The target was a RiboL-PSP-HEPN domain-containing protein from Burkholderiaceae.

Target sequence: MAATARWIDLETEIEKIRQVFLPAAFDPGGTYPDQLQVHTHTRAFLLLSHAEIEHFLEAWAKAIARAAEDTWKLHGKFYKPTAFIAAAHSDRVPVSEKVSGTSKGDFESIFRQNLSAAFSYFYKIIKENNGIKEHNFAKMFTPIGLSISDLSGTLLTRLDALGEKRGAEAHNSGKSVLVLLDPETEYKSVKELVTDLELLDGYLDTYRASLV

Starting minibinder: NKSLKEAYKALEKVADYFEDNNDEDIIEELEEAIEILEKLLKKNKGNKKVKKQLKSIIKFLKMALYYVKFQQQ

A model of the two together, with the target as the first chain:
């Protein structure tokens, strides 16, 4: 099955970032004429690649939720994301708990408003997301019905590793650099993650297509 | 958490009934799910995070139950 435009855009952006920042030819010994410059450029590659992967995940979670919400609004069908999002965020919507004595039309309006608010809150969670680690992933994908236990352990490990590297670079001062990054090592790690994300992309595309 | 996993399994069954538009059993399924989750809520009184999440799911299931009942009138 062909990869989606979303994954193709991710792969393309990673390669553009690689071409801008990383050496055209990698040295097997990890030695470059300006070691500090290569390190700084490799940091930029890591941070920008992390941003692209984060956007890919956020865009997918939003696309699945949007598809389920649209089907609910147009056809009144509860798909798994609709039920999960509504259930996860019903405590955050100010809705009257007194249903007895409410007319059918008033209750339907309240119920539809409750669901709309739950979806709006979920989109806010995605918009405010900062990171790609397991807890970030779970916050975005569990409510759309994707169980972490069903995912490749390799994918989650690679997401955590890149997230940890991004966090370390965010905390380090340029004066406190303890370990120089090797551009080939970092490029290969990101490419392995992007390859794992292609499998996720195919799964999510099939899942989205199932939401009539 | 084991109780939350049970709660999401019950929620999955409810979603399946809505997806299939099987109105005949959905009220009974919703009532059964709410009963199960309220028992789980009592078992988790000491866990604030789990308790809050269970309450949110129960709130949704009760709203869904009323929604289905109004649709069948």
């Amino acid at each position: 099955m062909a990869a989606t435009a979303r994954w193709i855009d991710l792969e393309t952006e990673i390669e553009k970032i690689r071409q801008v920042f990383l050496p055209a030819a990698f040295d097997p010994g990890g030695t470059y004429p300006d070691q500090l410059q290569v390190h700084t450029h490799t940091r930029a590659f890591l941070l920008l690649s992390h941003a692209e992967i984060e956007h890919f995940l956020e865009a997918w979670a939003k696309a699945i939720a949007r598809a389920a919400e649209d089907t609910w609004k147009l056809h009144g069908k509860f798909y798994k994301p609709t039920a999960f999002i509504a259930a996860a965020h019903s405590d955050r919507v100010p809705v009257s708990e007194k249903v007895s004595g409410t007319s059918k039309g008033d209750f339907e309006s309240i119920f539809r408003q409750n669901l709309s608010a739950a979806f709006s809150y979920f989109y806010k969670i995605i918009k405010e997301n900062n990171g790609i680690k397991e807890h970030n992933f779970a916050k975005m994908f569990t409510p759309i019905g994707l169980s972490i236990s069903d995912l490749s352990g390799t994918l989650l490990t690679r997401l955590d590793a890149l997230g940890e590297k991004r966090g370390a670079e965010a905390h380090n001062s340029g004066k406190s650099v303890l370990v120089l990054l090797d551009p080939e090592t970092e490029y290969k790690s990101v490419k392995e993650l992007v390859t794992d994300l292609e499998l996720l992309d195919g799964y999510l595309d099939t899942y989205r297509a199932s939401l009539v | 958490n084991k109780s939350l996993k049970e709660a999401y399994k019950a929620l999955e069954k409810v979603a399946d009934y809505f997806e299939d538009n099987n109105d005949e059993d959905i009220i009974e399924e919703l009532e059964e799910a709410i009963e199960i989750l309220e028992k789980l809520l009592k078992k988790n009184k000491g866990n604030k995070k789990v308790k809050k999440q269970l309450k949110s799911i129960i709130k949704f299931l009760k709203m869904a139950l009323y929604y289905v009942k109004f649709q069948q009138q």

Nothing was measured in the laboratory; all structures and binding effects are model predictions.

## Design 1: positions 63 and 70

Met63Trp + Phe70Tyr lowered computed binding, so the starting minibinder remained the working design. In the binder's third helix, Trp63 kept methionine's contacts with target Val95, Phe107 and Phe111 and added Ile110. Tyr70 hydrogen-bonded to the target's Val99 backbone but left Lys104 and Phe107, where phenylalanine had rested. That loss may have outweighed the gains.

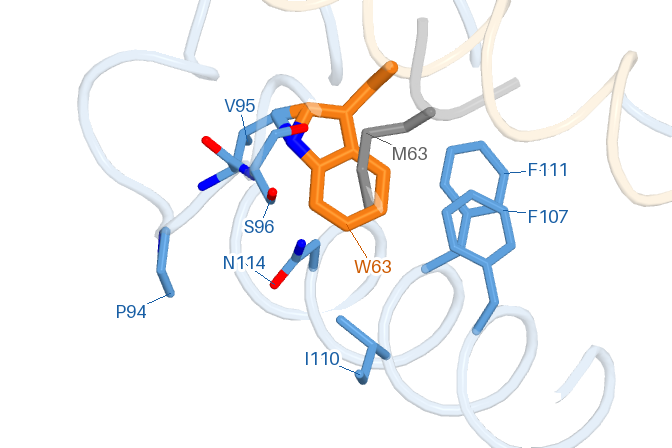
Met63Trp near target Val95, Phe107, Ile110 and Phe111, with the old side chain gray, the new one orange and target residues blue. Throughout, dashed lines are the polar contacts of just the one model drawn; the text counts only contacts that most of the models share.

## Design 2: positions 8 and 56

With Tyr8Ile + Ser56Asn, computed binding went down. Ile8, in the first helix, still lay against target Phe84. Ser56, in the third, had hydrogen-bonded to the target backbone at Ala87, Ser90 and Asp91, whereas asparagine's side chain bonded at Ala88. The longer amide probably fitted this stretch of backbone less well than a compact hydroxyl.

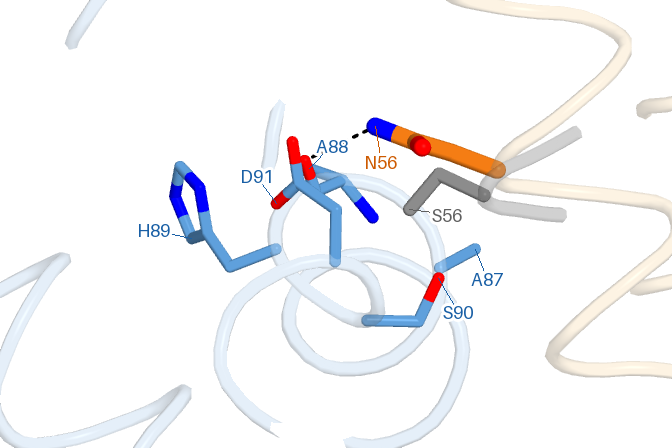
Ser56Asn beside target Ala87, Ala88, Ser90 and Asp91.

## Design 3: positions 59 and 67

Computed binding fell with Lys59Glu + Tyr67Phe. Lys59, in the third helix, had hydrogen-bonded to the backbone of target Ser90 and Val93. Glutamate cannot donate such bonds to carbonyl oxygens, and it only grazed the surface. Farther along the helix, Phe67 kept target Phe111 but exchanged Trp72 and Glu108 for Phe107.

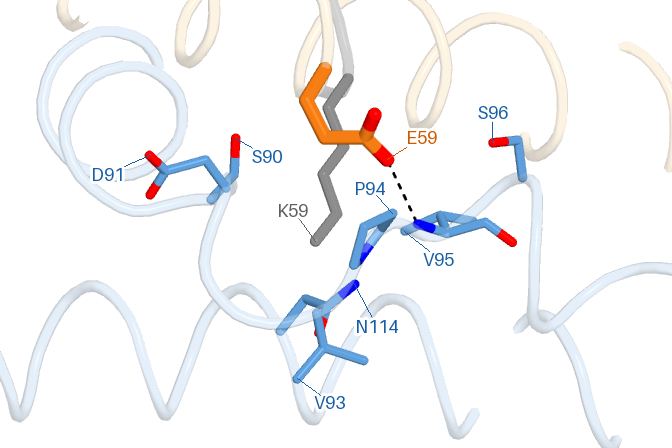
Lys59Glu near target Ser90, Val93, Val95 and Ser96.

## Design 4: positions 19 and 56

Glu19Asn + Ser56Gly brought computed binding down. Asn19, in the first helix, lay against target Tyr79 as glutamate had. Gly56 made a main-chain hydrogen bond to target Ser90 but had no hydroxyl to supply serine's bonds. That loss, along with glycine's tendency to loosen helices, was a plausible cause.

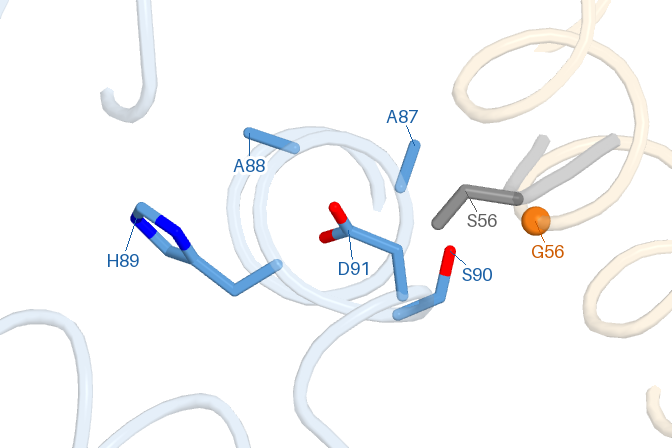
Ser56Gly opposite target Ala87, Ser90 and Asp91.

## Design 5: positions 18 and 19

For Phe18Val + Glu19Trp, computed binding dropped. Phe18 had rested on Phe78 in a target loop, while the shorter valine merely brushed His75, Gly76 and Lys77. Trp19 moved from target Tyr79 to Phe78 and Phe111, and binder Lys59 lost its bond to target Val93. The binder appeared to have shifted at a cost elsewhere.

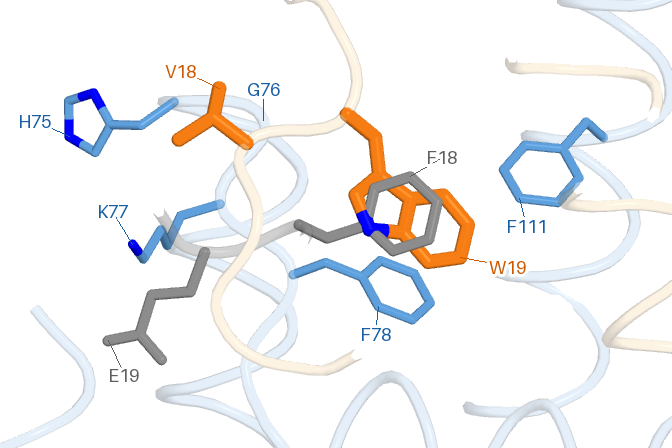
Phe18Val + Glu19Trp near target His75, Lys77, Phe78 and Phe111, with the old binder superimposed on the new pose.

## Design 6: positions 52 and 66

Lys52Arg + Tyr66Arg raised computed binding and became the working design. Both sites lay in the third helix. Lys52 had sat near the like charge of target Arg92; arginine did too, but also formed a salt bridge with Asp91, which may have offset the repulsion. Arg66 kept tyrosine's contact with target Phe107 without the packing on Val99. Their separate contributions were unresolved.

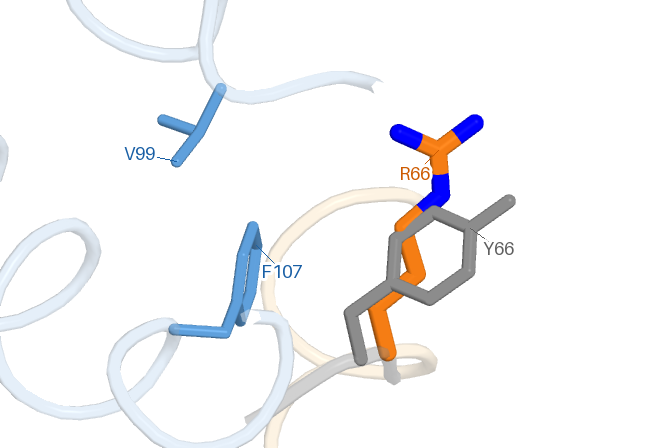
Tyr66Arg beside target Val99 and Phe107.

## Design 7: positions 11 and 60

Computed binding went down sharply with Leu11Ile + Phe60Met. Ile11, in the first helix, preserved leucine's contacts with target Ala83, Phe84 and Ala87. Phe60, in the third, had spanned target Phe78, Ala83, Ala86, Ala87 and Phe111, but methionine reached only Ala86 and Ala87. A broad ring seemed better able to fill this hydrophobic site than a thin, flexible chain.

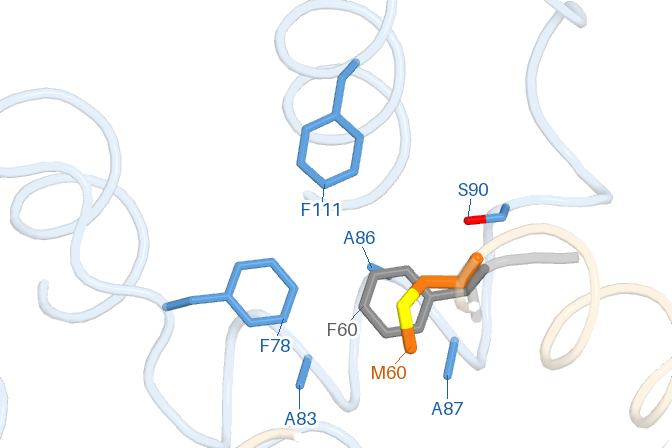
Phe60Met among target Phe78, Ala83, Ala86, Ala87 and Phe111.

## Design 8: positions 11 and 52

Leu11Ile + Arg52Lys reduced computed binding. Ile11 again kept the same neighbors, though its branched shape may have suited the helix less well. Lys52 lost the salt bridge to target Asp91 while staying near Arg92. Since design 7 shared Leu11Ile and fell further, Phe60Met appeared more costly than the return to lysine.

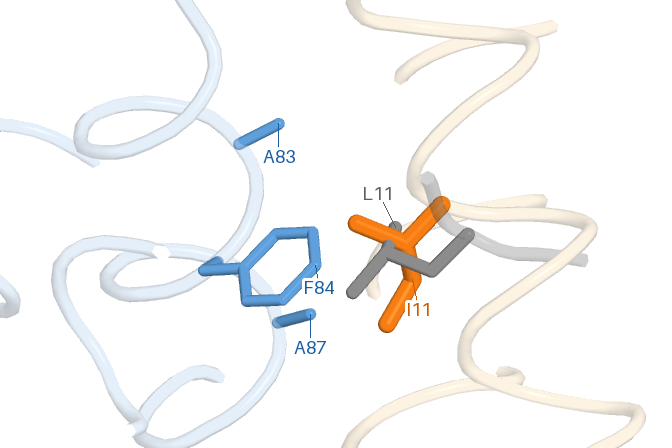
Leu11Ile against target Ala83, Phe84 and Ala87.

## Design 9: positions 19 and 70

Glu19Gln + Phe70His left computed binding about level, and the working design stood. Gln19 stayed against target Tyr79 but lacked glutamate's hydrogen bond to the Lys80 backbone. His70 gave up packing on target Lys104 and Phe107 for only faint contact. These interactions may have been dispensable, or offset by binder Lys59 settling against target Val95.

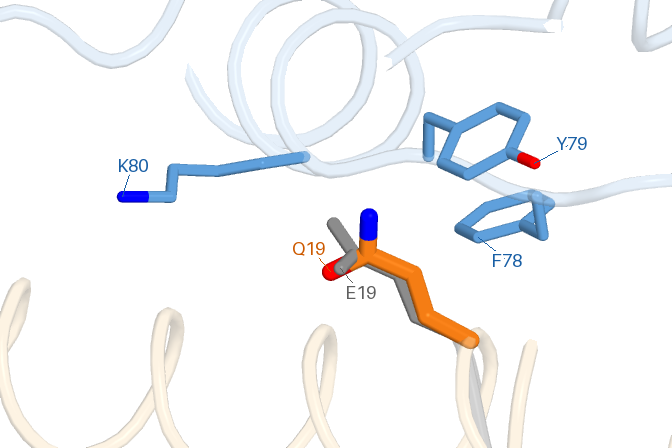
Glu19Gln beside target Phe78, Tyr79 and Lys80.

## Design 10: positions 59 and 67

A large fall in computed binding followed Lys59Asn + Tyr67Gln. Asparagine, apparently too short, lost lysine's packing and backbone bond at target Ser90. Gln67 touched target Phe107 and Phe111 but not Trp72 or Glu108, putting a polar amide where a ring had met aromatic neighbors. Binder Gln71 also lost its hydrogen bond to target Glu108.

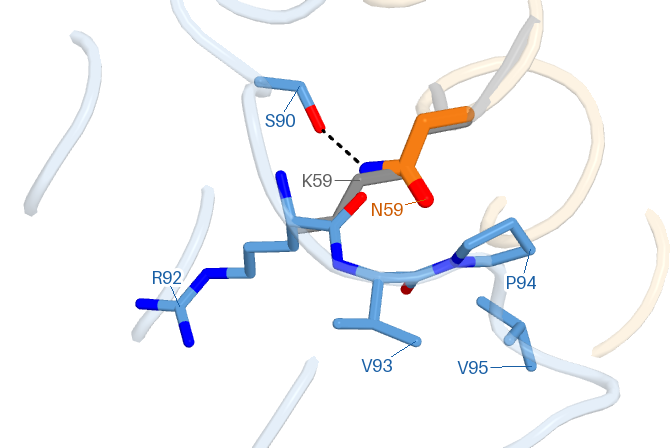
Lys59Asn near target Ser90, Val93, Pro94 and Val95.

## Design 11: positions 8 and 70

With Tyr8His + Phe70Tyr, computed binding declined. The smaller His8 kept target Phe84 but no longer reached Thr142. Tyr70 left target Phe107, as in design 1, and scarcely met Lys104. Because His70 had lost similar packing without an overall penalty, that loss alone was an incomplete explanation.

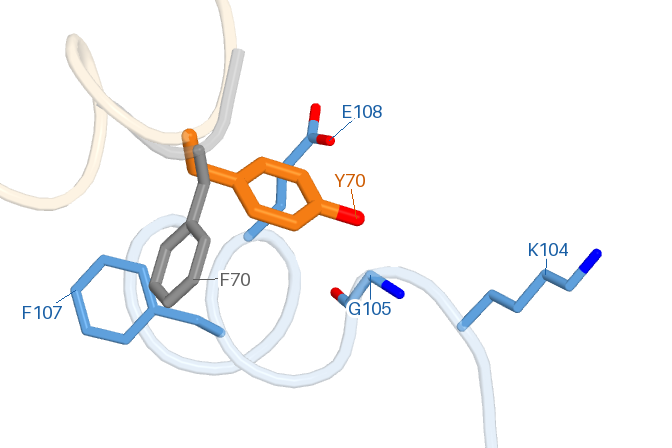
Phe70Tyr near target Lys104, Phe107 and Glu108.

## Design 12: positions 11 and 56

Leu11Met + Ser56Asp sent computed binding far down. The model could not place the binder reliably, so the new contacts were unknown. Leu11 had packed on target Ala83, Phe84 and Ala87, and Ser56 had bonded to Asp91 and the nearby backbone. Aspartate might be repelled by that carboxylate and those carbonyls, but this remained conjecture.

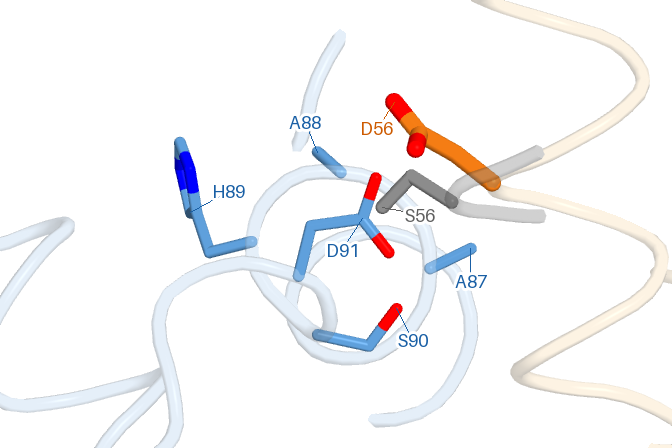
Ser56Asp with target Ala87, Ala88, Ser90 and Asp91.

## Design 13: positions 64 and 70

Computed binding went up with Ala64Leu + Phe70Leu, and both replacements entered the working design. Ala64, in the third helix, had hardly reached target Phe111; leucine packed against both Phe78 and Phe111, plausibly filling spare hydrophobic space. Leu70 preserved the packing on target Lys104 and Phe107 and made a main-chain hydrogen bond to Lys104. Either replacement could have contributed.

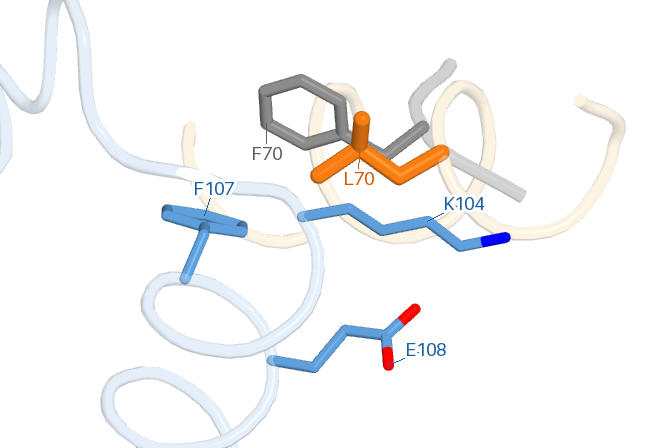
Phe70Leu beside target Lys104, Phe107 and Glu108.

## Design 14: positions 59 and 67

Lys59Phe + Tyr67Ile cut computed binding steeply. Phe59 lay against target Ser90 and Val95 but could not reproduce lysine's backbone bonds to Ser90 and Val93. Ile67 retained only Phe111 from tyrosine's target contacts. Binder Ser56 also lost bonds to the target's Ser90 and Asp91 backbone, suggesting that hydrophobic contact was a poor substitute for this polar network.

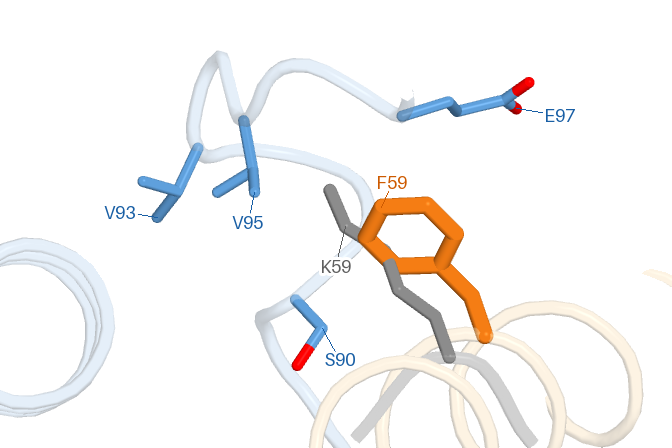
Lys59Phe near target Ser90, Val93, Val95 and Glu97.

## Design 15: positions 12 and 67

Computed binding held roughly steady with Glu12Asp + Tyr67Phe, which was not carried forward. In the first helix, Asp12 kept the salt bridge to target Lys80 but lost contact with Phe84, and binder Asp16 now paired with Lys80 too. Phe67 retained target Trp72, Glu108 and Phe111 and added Arg112. Tyrosine's hydroxyl thus seemed dispensable, pointing toward Lys59Glu as the likelier liability in design 3.

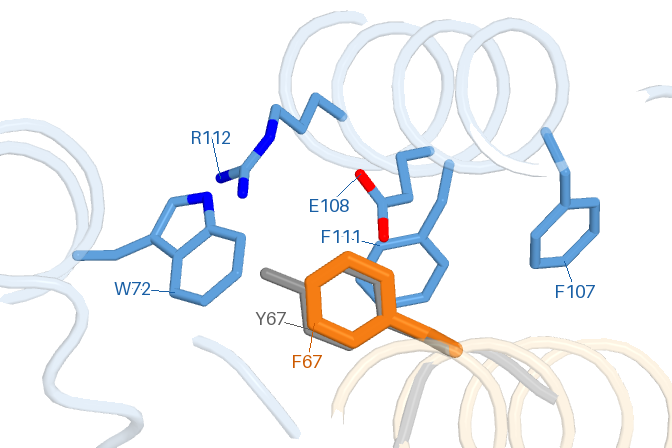
Tyr67Phe among target Trp72, Glu108, Phe111 and Arg112.

## Design 16: positions 12 and 18

Glu12Asp + Phe18Met increased computed binding, giving a new working design. Binder Asp12 and Asp16 again formed salt bridges with target Lys80. Met18 reached target Phe78 as phenylalanine had and valine had not. The same acidic pairing had brought no net gain in design 15, so methionine may have helped, or Phe67 may have masked a benefit there; the contacts did not settle this.

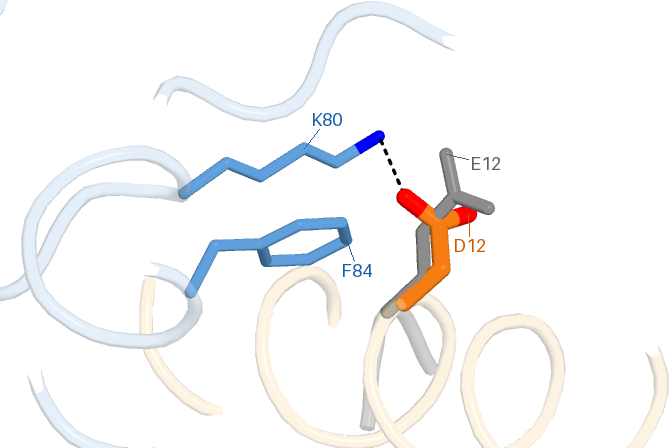
Glu12Asp beside target Lys80 and Phe84.

## Design 17: positions 32 and 63

Glu32Lys + Met63Gln made little difference to computed binding, and neither was retained. Position 32, in the second helix, had no lasting target contact with either charge. Gln63 kept methionine's packing on target Phe111 but lost Asn114. The site appeared to tolerate a polar chain of similar length.

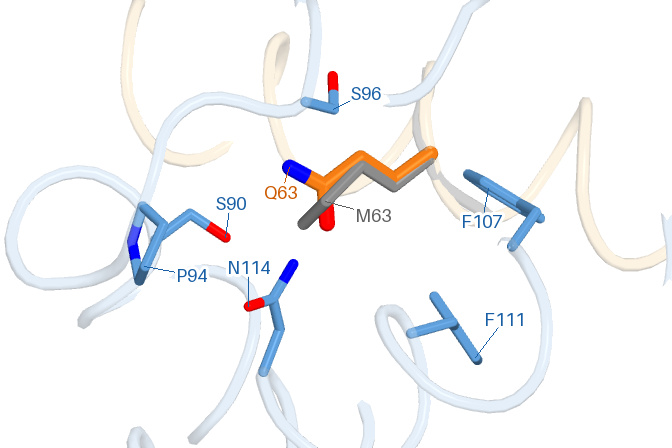
Met63Gln near target Phe107, Phe111 and Asn114.

## Design 18: positions 66 and 67

Computed binding went down with Arg66Tyr + Tyr67Leu. Tyr66 stayed on target Phe107 and traded arginine's backbone bond at Thr102 for a bond and packing at Val99. Leu67 touched target Phe107, Glu108 and Phe111 but missed Trp72, and binder Leu64 slipped off target Phe78. Losing the ring at position 67 may have loosened this aromatic cluster, although the reversion at 66 could also have mattered.

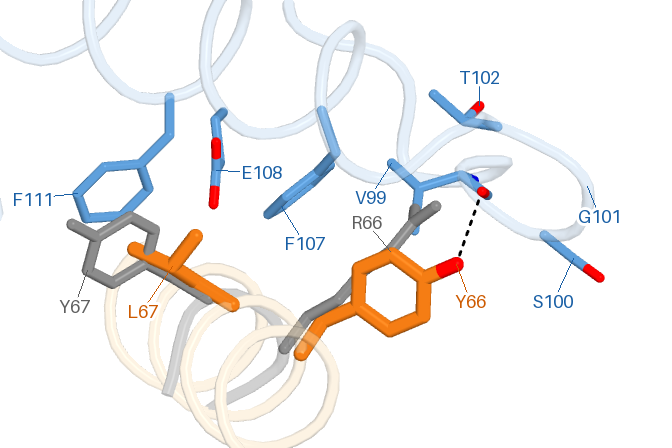
Arg66Tyr + Tyr67Leu near target Val99, Thr102, Phe107, Glu108 and Phe111.

## What the predictions favor

Design 16 was the best overall, with a confidently modelled interface and computed binding far above the start. It carried Glu12Asp + Phe18Met + Lys52Arg + Ala64Leu + Tyr66Arg + Phe70Leu.

Final minibinder: NKSLKEAYKALDKVADYMEDNNDEDIIEELEEAIEILEKLLKKNKGNKKVKRQLKSIIKFLKMLLRYVKLQQQ

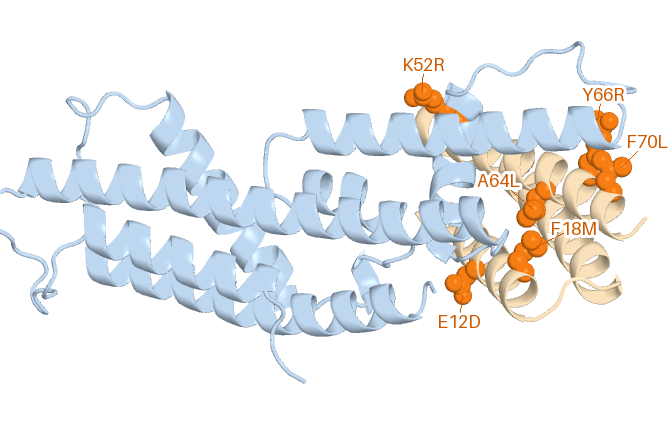
The whole final complex, with the target pale blue, the binder pale orange and side chains that differ from the start as orange spheres.

The binder's first and third helices carried the interface. Because replacements came in pairs, the preferences at single positions remained inferences.

Against the target's hydrophobic surface, the predictions favored Phe60 between Phe78, Phe111 and the nearby alanines, with Leu64 alongside and an aromatic ring at position 67 reaching Trp72. They also favored binder Tyr8 and Leu11 on target Phe84, Met18 on Phe78, and Leu70 on Lys104 and Phe107. Binder position 63 accepted methionine or glutamine, and position 19 glutamate or glutamine.

At the polar sites, they favored the small hydroxyl of binder Ser56 and the long hydrogen-bond donor Lys59 against the target backbone from Ala87 to Val93. Binder Arg52 suited target Asp91, Asp12 and Asp16 suited Lys80, and Arg66 reached the Thr102 backbone.

Computed binding went down in every design that replaced binder Tyr8, Leu11, Ser56, Lys59 or Phe60, or removed the ring at 67. The predictions argued for avoiding those changes, as well as valine at 18, tryptophan at 19 or 63, and tyrosine at 70.